Nanobody swaps against the RRM domain of RNA-binding protein 12

The surface this nanobody covers is a tyrosine-bearing loop flanked by helices rich in acidic residues. It belongs to an RRM domain of RNA-binding protein 12 from Pongo abelii. Nothing here is measured at the bench: all structures and changes in binding are a model's predictions.

Target: GPTVIKVQNMPFTVSIDEILDFFYGYQVIPGSVCLKYNEKGMPTGEAMVAFESRDEATAAVIDLNDRPIGSRKVNLY

Starting binder: EVQLVESGGGLVQPGGSLRLSCAASGFTLSDIPTSWVRQAPGKGLEWIGRIYAKGIIIYNPSLKSLVTISRDNSKNTLYLQMNSLRAEDTATYYCARNGRVRYYGGDAFDIWGQGTTVTVSS

The two are predicted to dock like this:
């Protein structure tokens, strides 16, 4: 079933399109990218992203952890 | 200039084995996931499996006992080994580079090979 991963350390200015480009070739469930905001409504540089299965999510974490969006190396877990 | 070219198809008897090749040019197979897909005559596309950048392989569960995907990074070539072939495995086999998933269901592929045809017949 669907598996959610957490994306951290993105630029605060990141767009949904940039996140989808980061996951280019990976089985992200359409519409599942959810940016995280703090209680003041400011972006935290984090997001949740869902994959079709745990195996698909694991493959993405292994392949893409520490790859950059802009100048920042992104952490996946 | 980005290309995928399949080869190795042909006629094989039931119970036989065959290895298909997919040579990539214009991009590096170890940078982006690539899949094998097949289409039997008069049928829709059936996803066989995917190899990820660092070598994780995920198979269609209904086919995983029949096939093995591998990659030779030094030759930038993807392989599909098929064993114990049956008449229902007759199909055109494609390699395809995974693309960005947006608003469609299923896998999104942005580059396809021309296909190689496998016929399993006595």
């Amino acid at each position: 079933g669907p598996t959610v991963i957490k994306v951290q350390n993105m630029p605060f200015t990141v767009s949904i399109d940039e996140i989808l480009d980061f996951f280019y070739g990976y089985q992200v469930i359409p519409g599942s990218v959810c940016l995280k905001y703090n209680e003041k409504g400011m972006p935290t540089g984090e997001a949740m992203v869902a994959f079709e299965s745990r195996d698909e999510a694991t493959a993405a974490v292994i392949d893409l952890n520490d790859r950059p969006i802009g100048s920042r190396k992104v952490n996946l877990y | 200039e980005v290309q995928l070219v399949e080869s190795g198809g042909g006629l094989v008897q039931p119970g036989g084995s065959l290895r298909l090749s997919c040579a990539a040019s214009g991009f590096t197979l170890s940078d982006i996931p690539t899949s094998w897909v097949r289409q039997a005559p008069g049928k829709g596309l059936e996803w066989i499996g995917r190899i990820y950048a660092k070598g994780i392989i995920i198979y269609n569960p209904s086919l995983k006992s029949l096939v093995t995907i591998s990659r030779d990074n030094s030759k930038n070539t993807l392989y599909l080994q098929m064993n114990s072939l049956r008449a229902e495995d007759t199909a055109t086999y494609y390699c395809a580079r995974n693309g960005r998933v947006r608003y469609y269901g299923g896998d999104a592929f942005d580059i396809w090979g021309q296909g190689t045809t496998v016929t399993v017949s006595s």

Numbering is sequential along each chain and follows no antibody scheme. Residues are the binder's unless marked as the target's. Each mutant is built on and compared with the running best, initially the starting binder.

1. Problem: In CDR2, R50 lies against target Q27 and forms a salt bridge with target E56, while I58 touches target D55 and E56. What do R50T and I58H do? Solution: Computed binding goes down sharply. No reliable pose emerges, but threonine cannot replace the salt bridge, which may be part of the cost.

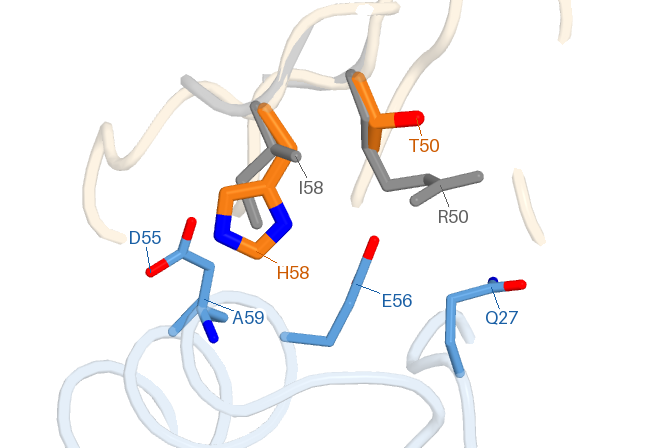
R50T and I58H overlaid on the earlier pose near target Q27, D55 and E56, with old side chains gray, new ones orange and target residues blue. Dashes in these pictures mark polar contacts in a single prediction; a bond that most other predictions lack is treated as absent in the text.

2. Problem: P33 in CDR1 rests on target G25 and Y26. K54 in CDR2 touches target I62 and D63, with a backbone hydrogen bond to the latter. What follows from P33M and K54V? Solution: Computed binding goes far down, and the pose is uncertain. Losing proline's rigidity or a positive charge beside an acidic helix could each contribute.

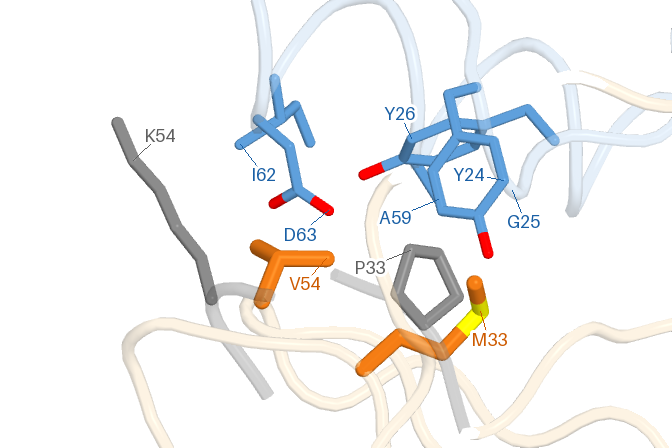
P33M and K54V with target G25, Y26, I62 and D63.

3. Problem: R102 in CDR3 only grazes target P30. How does R102L fare? Solution: Computed binding stays about level, and the starting binder remains the running best. Leucine grazes the same proline, suggesting that neither side chain contributes much in this setting.

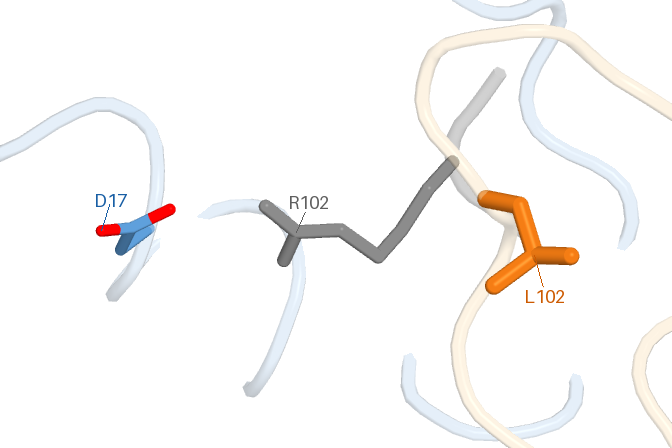
R102L with target D17.

4. Problem: A53 in CDR2 touches target D63 and makes a backbone hydrogen bond to it. G106 in CDR3 has no steady partner. What about A53L with G106S? Solution: Computed binding goes up, and both swaps carry forward. L53 keeps alanine's contacts and reaches target Y26, while S106 brushes target P30. Y103 gains a backbone hydrogen bond with target G31, though R100 stops packing against target L20, and D110 against target Y24. Leucine covering an aromatic ring plausibly helps, but neither swap is tested alone.

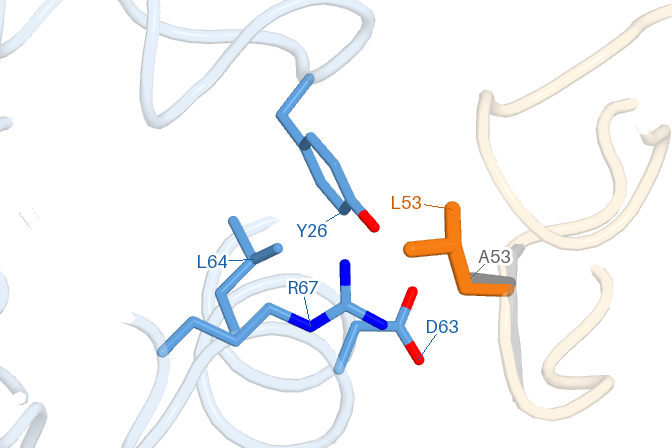
A53L with target Y26, D63, L64 and R67.

5. Problem: Y52 in CDR2 sits against target Y26, E56 and A59, hydrogen bonding to the glutamate. Y103 in CDR3 touches target I16 and G31. What happens with Y52A and Y103S? Solution: Computed binding goes down steeply. A52 retains only target Y26, S103 keeps only the backbone bond to target G31, and V101 loses target V28. Removing both rings probably leaves the interface underfilled.

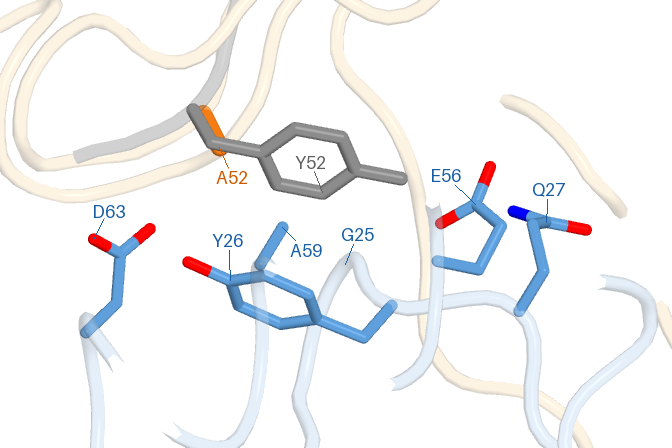
Y52A with target Y26, E56 and A59.

6. Problem: R102 now lightly brushes target L20 and P30. What does R102L do in this background? Solution: There is little change in computed binding, and arginine stays. Leucine skims only target P30, so the swap appears to disturb nothing substantial.

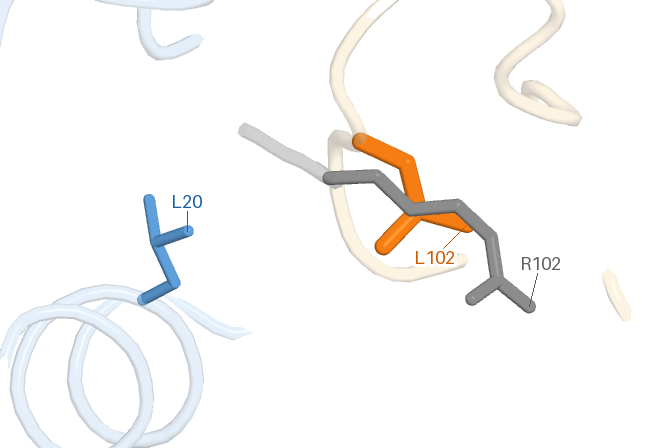
R102L with target L20.

7. Problem: R50 still meets target Q27 and pairs with target E56. What is the effect of R50L? Solution: Computed binding goes down. Leucine finds no stable contact, and this single swap suggests that arginine's reach and charge matter beside the acidic helix.

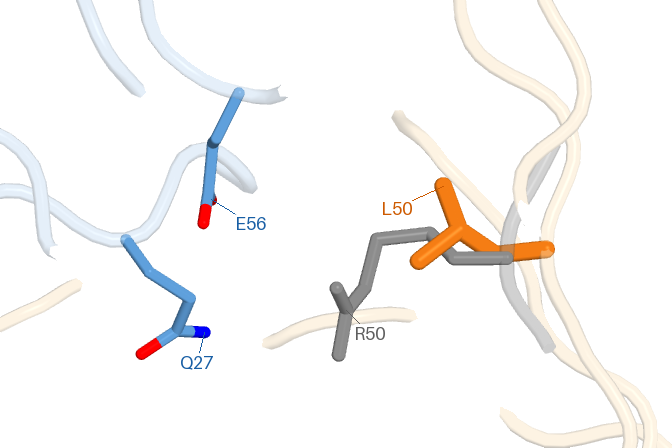
R50L with target Q27 and E56.

8. Problem: Y104 in CDR3 makes only glancing contact with target P30. How does Y104P fare? Solution: Computed binding goes up, making this mutant the running best. P104 settles against target P30. R100 regains target L20, and D110 again packs against target Y24. Meanwhile L53 loses target Y26, V101 loses target V28, and R100 loses a hydrogen bond to the backbone of target D17. Proline may help by stiffening CDR3 and offering a compact nonpolar surface.

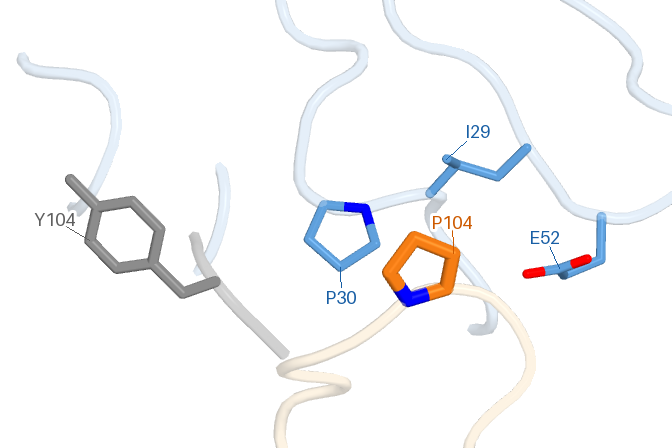
Y104P near target I29, P30 and E52, with the old binder overlaid on the new pose.

9. Problem: In CDR3, R100 forms salt bridges with target D17 and D21 and touches target L20 and Y24. D110 packs against and hydrogen bonds to target Y24. What do R100K and D110I do? Solution: They send computed binding far down. K100 pairs with target D21 and touches target Y24 but loses target D17 and L20, while I110 has no lasting contact. The missing hydrogen bond to the tyrosine may matter, though the two effects cannot be separated here.

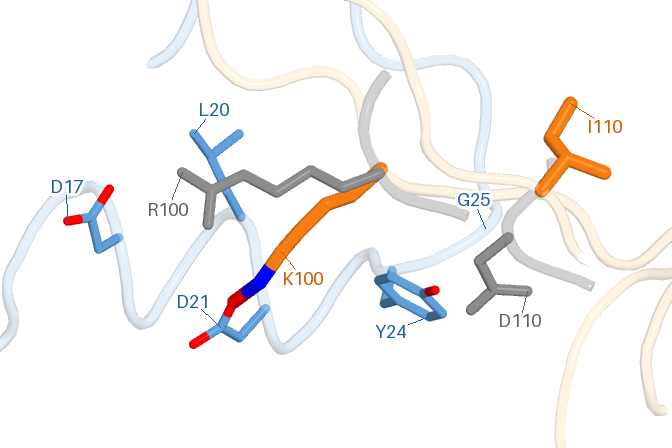
R100K and D110I with target D17, L20, D21 and Y24.

10. Problem: In CDR3, N98 rests on target G25, and G99 bonds to it backbone to backbone. What follows from N98L and G99S? Solution: Computed binding goes down heavily, with no dependable pose to inspect. Such a close backbone approach may leave little room for a branched leucine or a side chain at position 99.

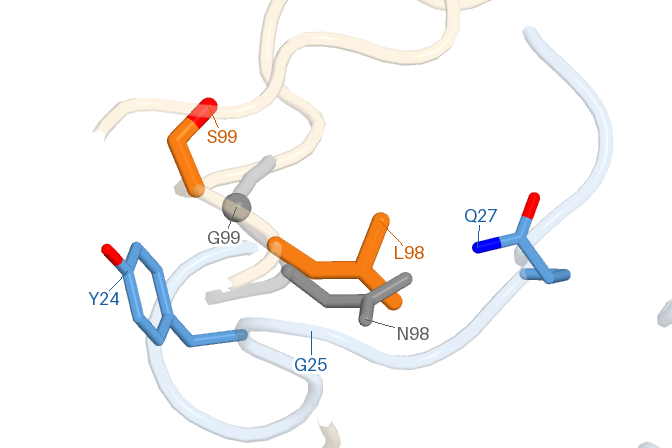
N98L and G99S with target Y24, G25 and Q27.

11. Problem: P33 lies against target G25 and Y26, and R102 grazes target P30. What about P33Y with R102I? Solution: Computed binding goes a long way down, and the binder cannot be placed reliably. Since position 102 tolerates leucine in mutants 3 and 6, the bulky tyrosine at 33 is the likelier cause.

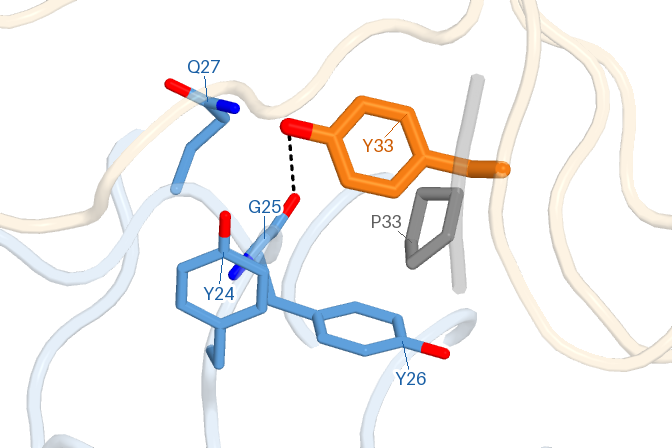
P33Y with target Y24, G25, Y26 and Q27.

12. Problem: D110 touches and hydrogen bonds to target Y24. What does D110Y do? Solution: This swap alone takes computed binding sharply down. Y110 leaves that tyrosine and merely brushes target Q27. P104 loses target P30, while Y103 gains contacts with target P30 and G31. A small carboxylate probably suits the target tyrosine's hydroxyl far better than another large ring does.

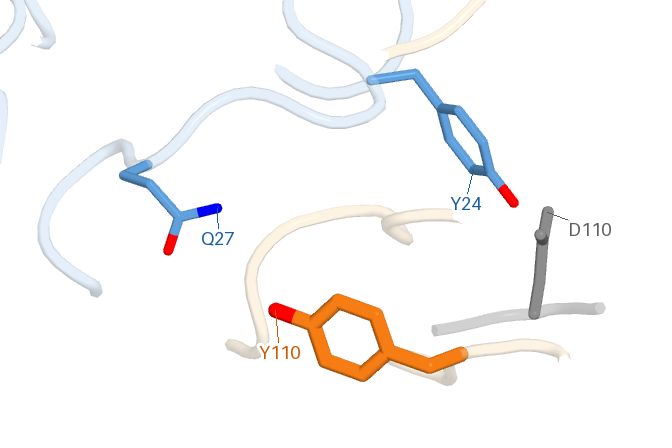
D110Y with target Y24 and Q27.

13. Problem: In CDR3, V101 touches target Q27 and P30, and P104 shares the latter. What happens with V101I and P104Y? Solution: Computed binding goes down. I101 keeps only target P30 and Y104 has no steady partner, although L53 picks up target Y26 and R100 packs against target D21. Undoing the swap from mutant 8 likely explains at least part of the loss.

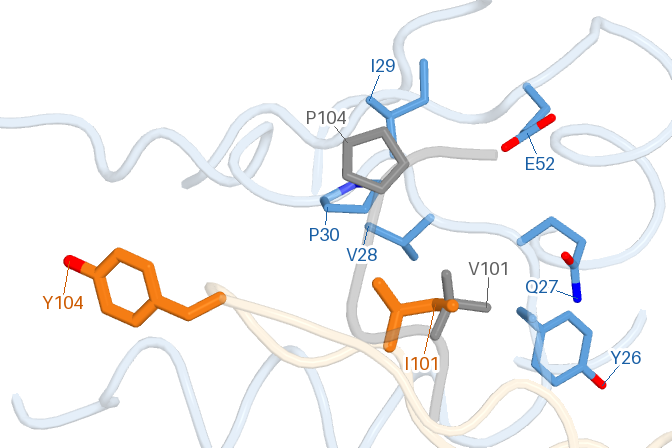
V101I and P104Y with target Q27 and P30.

14. Problem: Y52 touches target Y26 and A59 and hydrogen bonds to target E56. R100 pairs with target D17 and D21 and lies against target L20 and Y24. How do Y52H and R100V fare? Solution: Computed binding goes up, and both swaps join the running best. H52 keeps tyrosine's contacts and adds packing against target E56. V100 keeps target L20 and Y24, and the salt bridges to target D17 and D21 now come from R102. R50 gains a salt bridge to target E52, R97 hydrogen bonds to target Y24, and L53 regains target Y26, while K54 stops packing against target I62. The smaller side chains may let their neighbours settle better, but neither swap earns the credit alone.

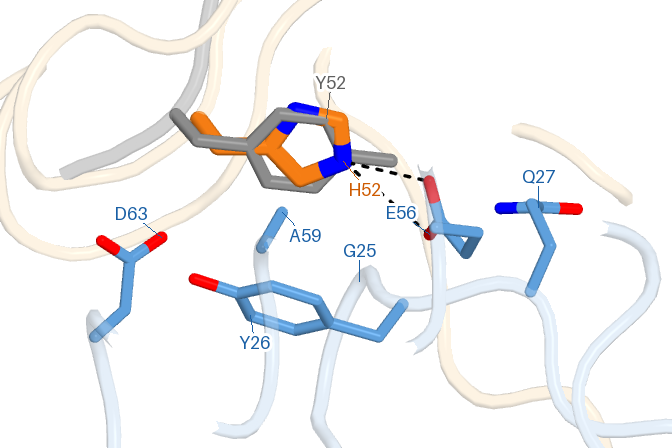
Y52H with target Y26, E56 and A59.

15. Problem: I56 in CDR2 covers target A59 and I62. N98 touches target G25 and hydrogen bonds to its backbone. What do I56L and N98I do? Solution: Computed binding goes down greatly, leaving no trustworthy pose. Isoleucine cannot make asparagine's side-chain hydrogen bond. Mutant 10 also suggests that a nonpolar residue fits poorly here, though neither mutant isolates position 98.

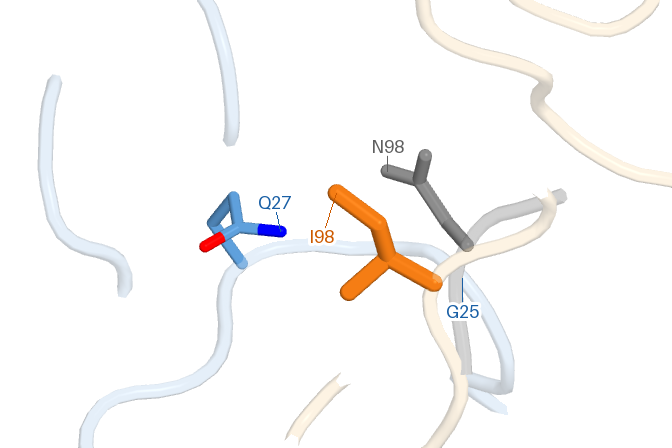
N98I with target G25 and Q27.

16. Problem: L53 touches target Y26 and D63. R102 pairs with target D17 and D21 and rests on target L20. What follows from L53A and R102S? Solution: Computed binding goes far down, and the pose is unresolved. Alanine probably falls short of target Y26, and with valine at 100, losing R102 may leave both target aspartates unpaired.

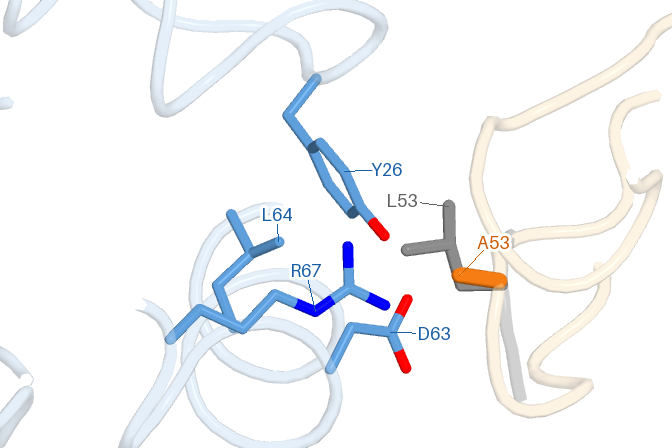
L53A with target Y26, D63, L64 and R67.

The best design overall is mutant 14, which carries Y52H, A53L, R100V, Y104P and G106S. Its computed binding is far above that of the starting binder, and its interface is predicted with confidence.

Final binder: EVQLVESGGGLVQPGGSLRLSCAASGFTLSDIPTSWVRQAPGKGLEWIGRIHLKGIIIYNPSLKSLVTISRDNSKNTLYLQMNSLRAEDTATYYCARNGVVRYPGSDAFDIWGQGTTVTVSS

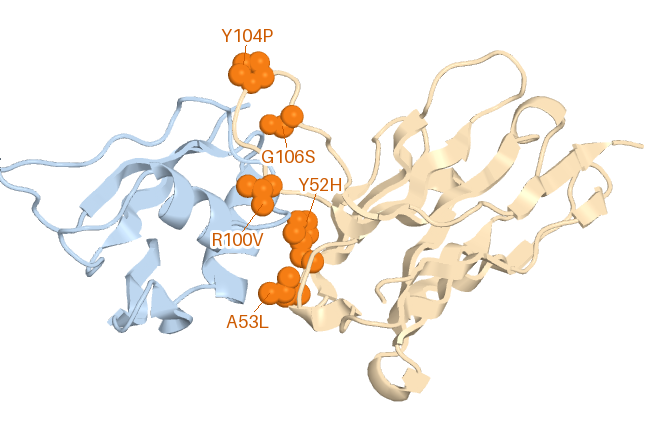
The final complex, with the target pale blue, the binder pale orange and side chains that differ from the start as orange spheres.

Against this target, the predictions favor close contact with the central loop and positive charges facing the acids on either side. At target Y24, G25 and Y26, they favor proline at binder position 33, a small polar side chain at 98, glycine at 99 and aspartate at 110. Of these, only 110 is tested alone.

Toward target E56, A59 and D63, they favor arginine at 50, a hydrogen-bonding ring at 52 and leucine at 53. Target P30 appears to suit compact nonpolar partners at 101 and 104. Target D17 and D21 can take an arginine from either 100 or 102, with valine at 100 covering target L20 and Y24 in the latter case.

The predictions argue against bulky residues at 33 or 110, nonpolar ones at 50 or 98, stripping the rings from 52 and 103 together, and leaving both 100 and 102 without arginine.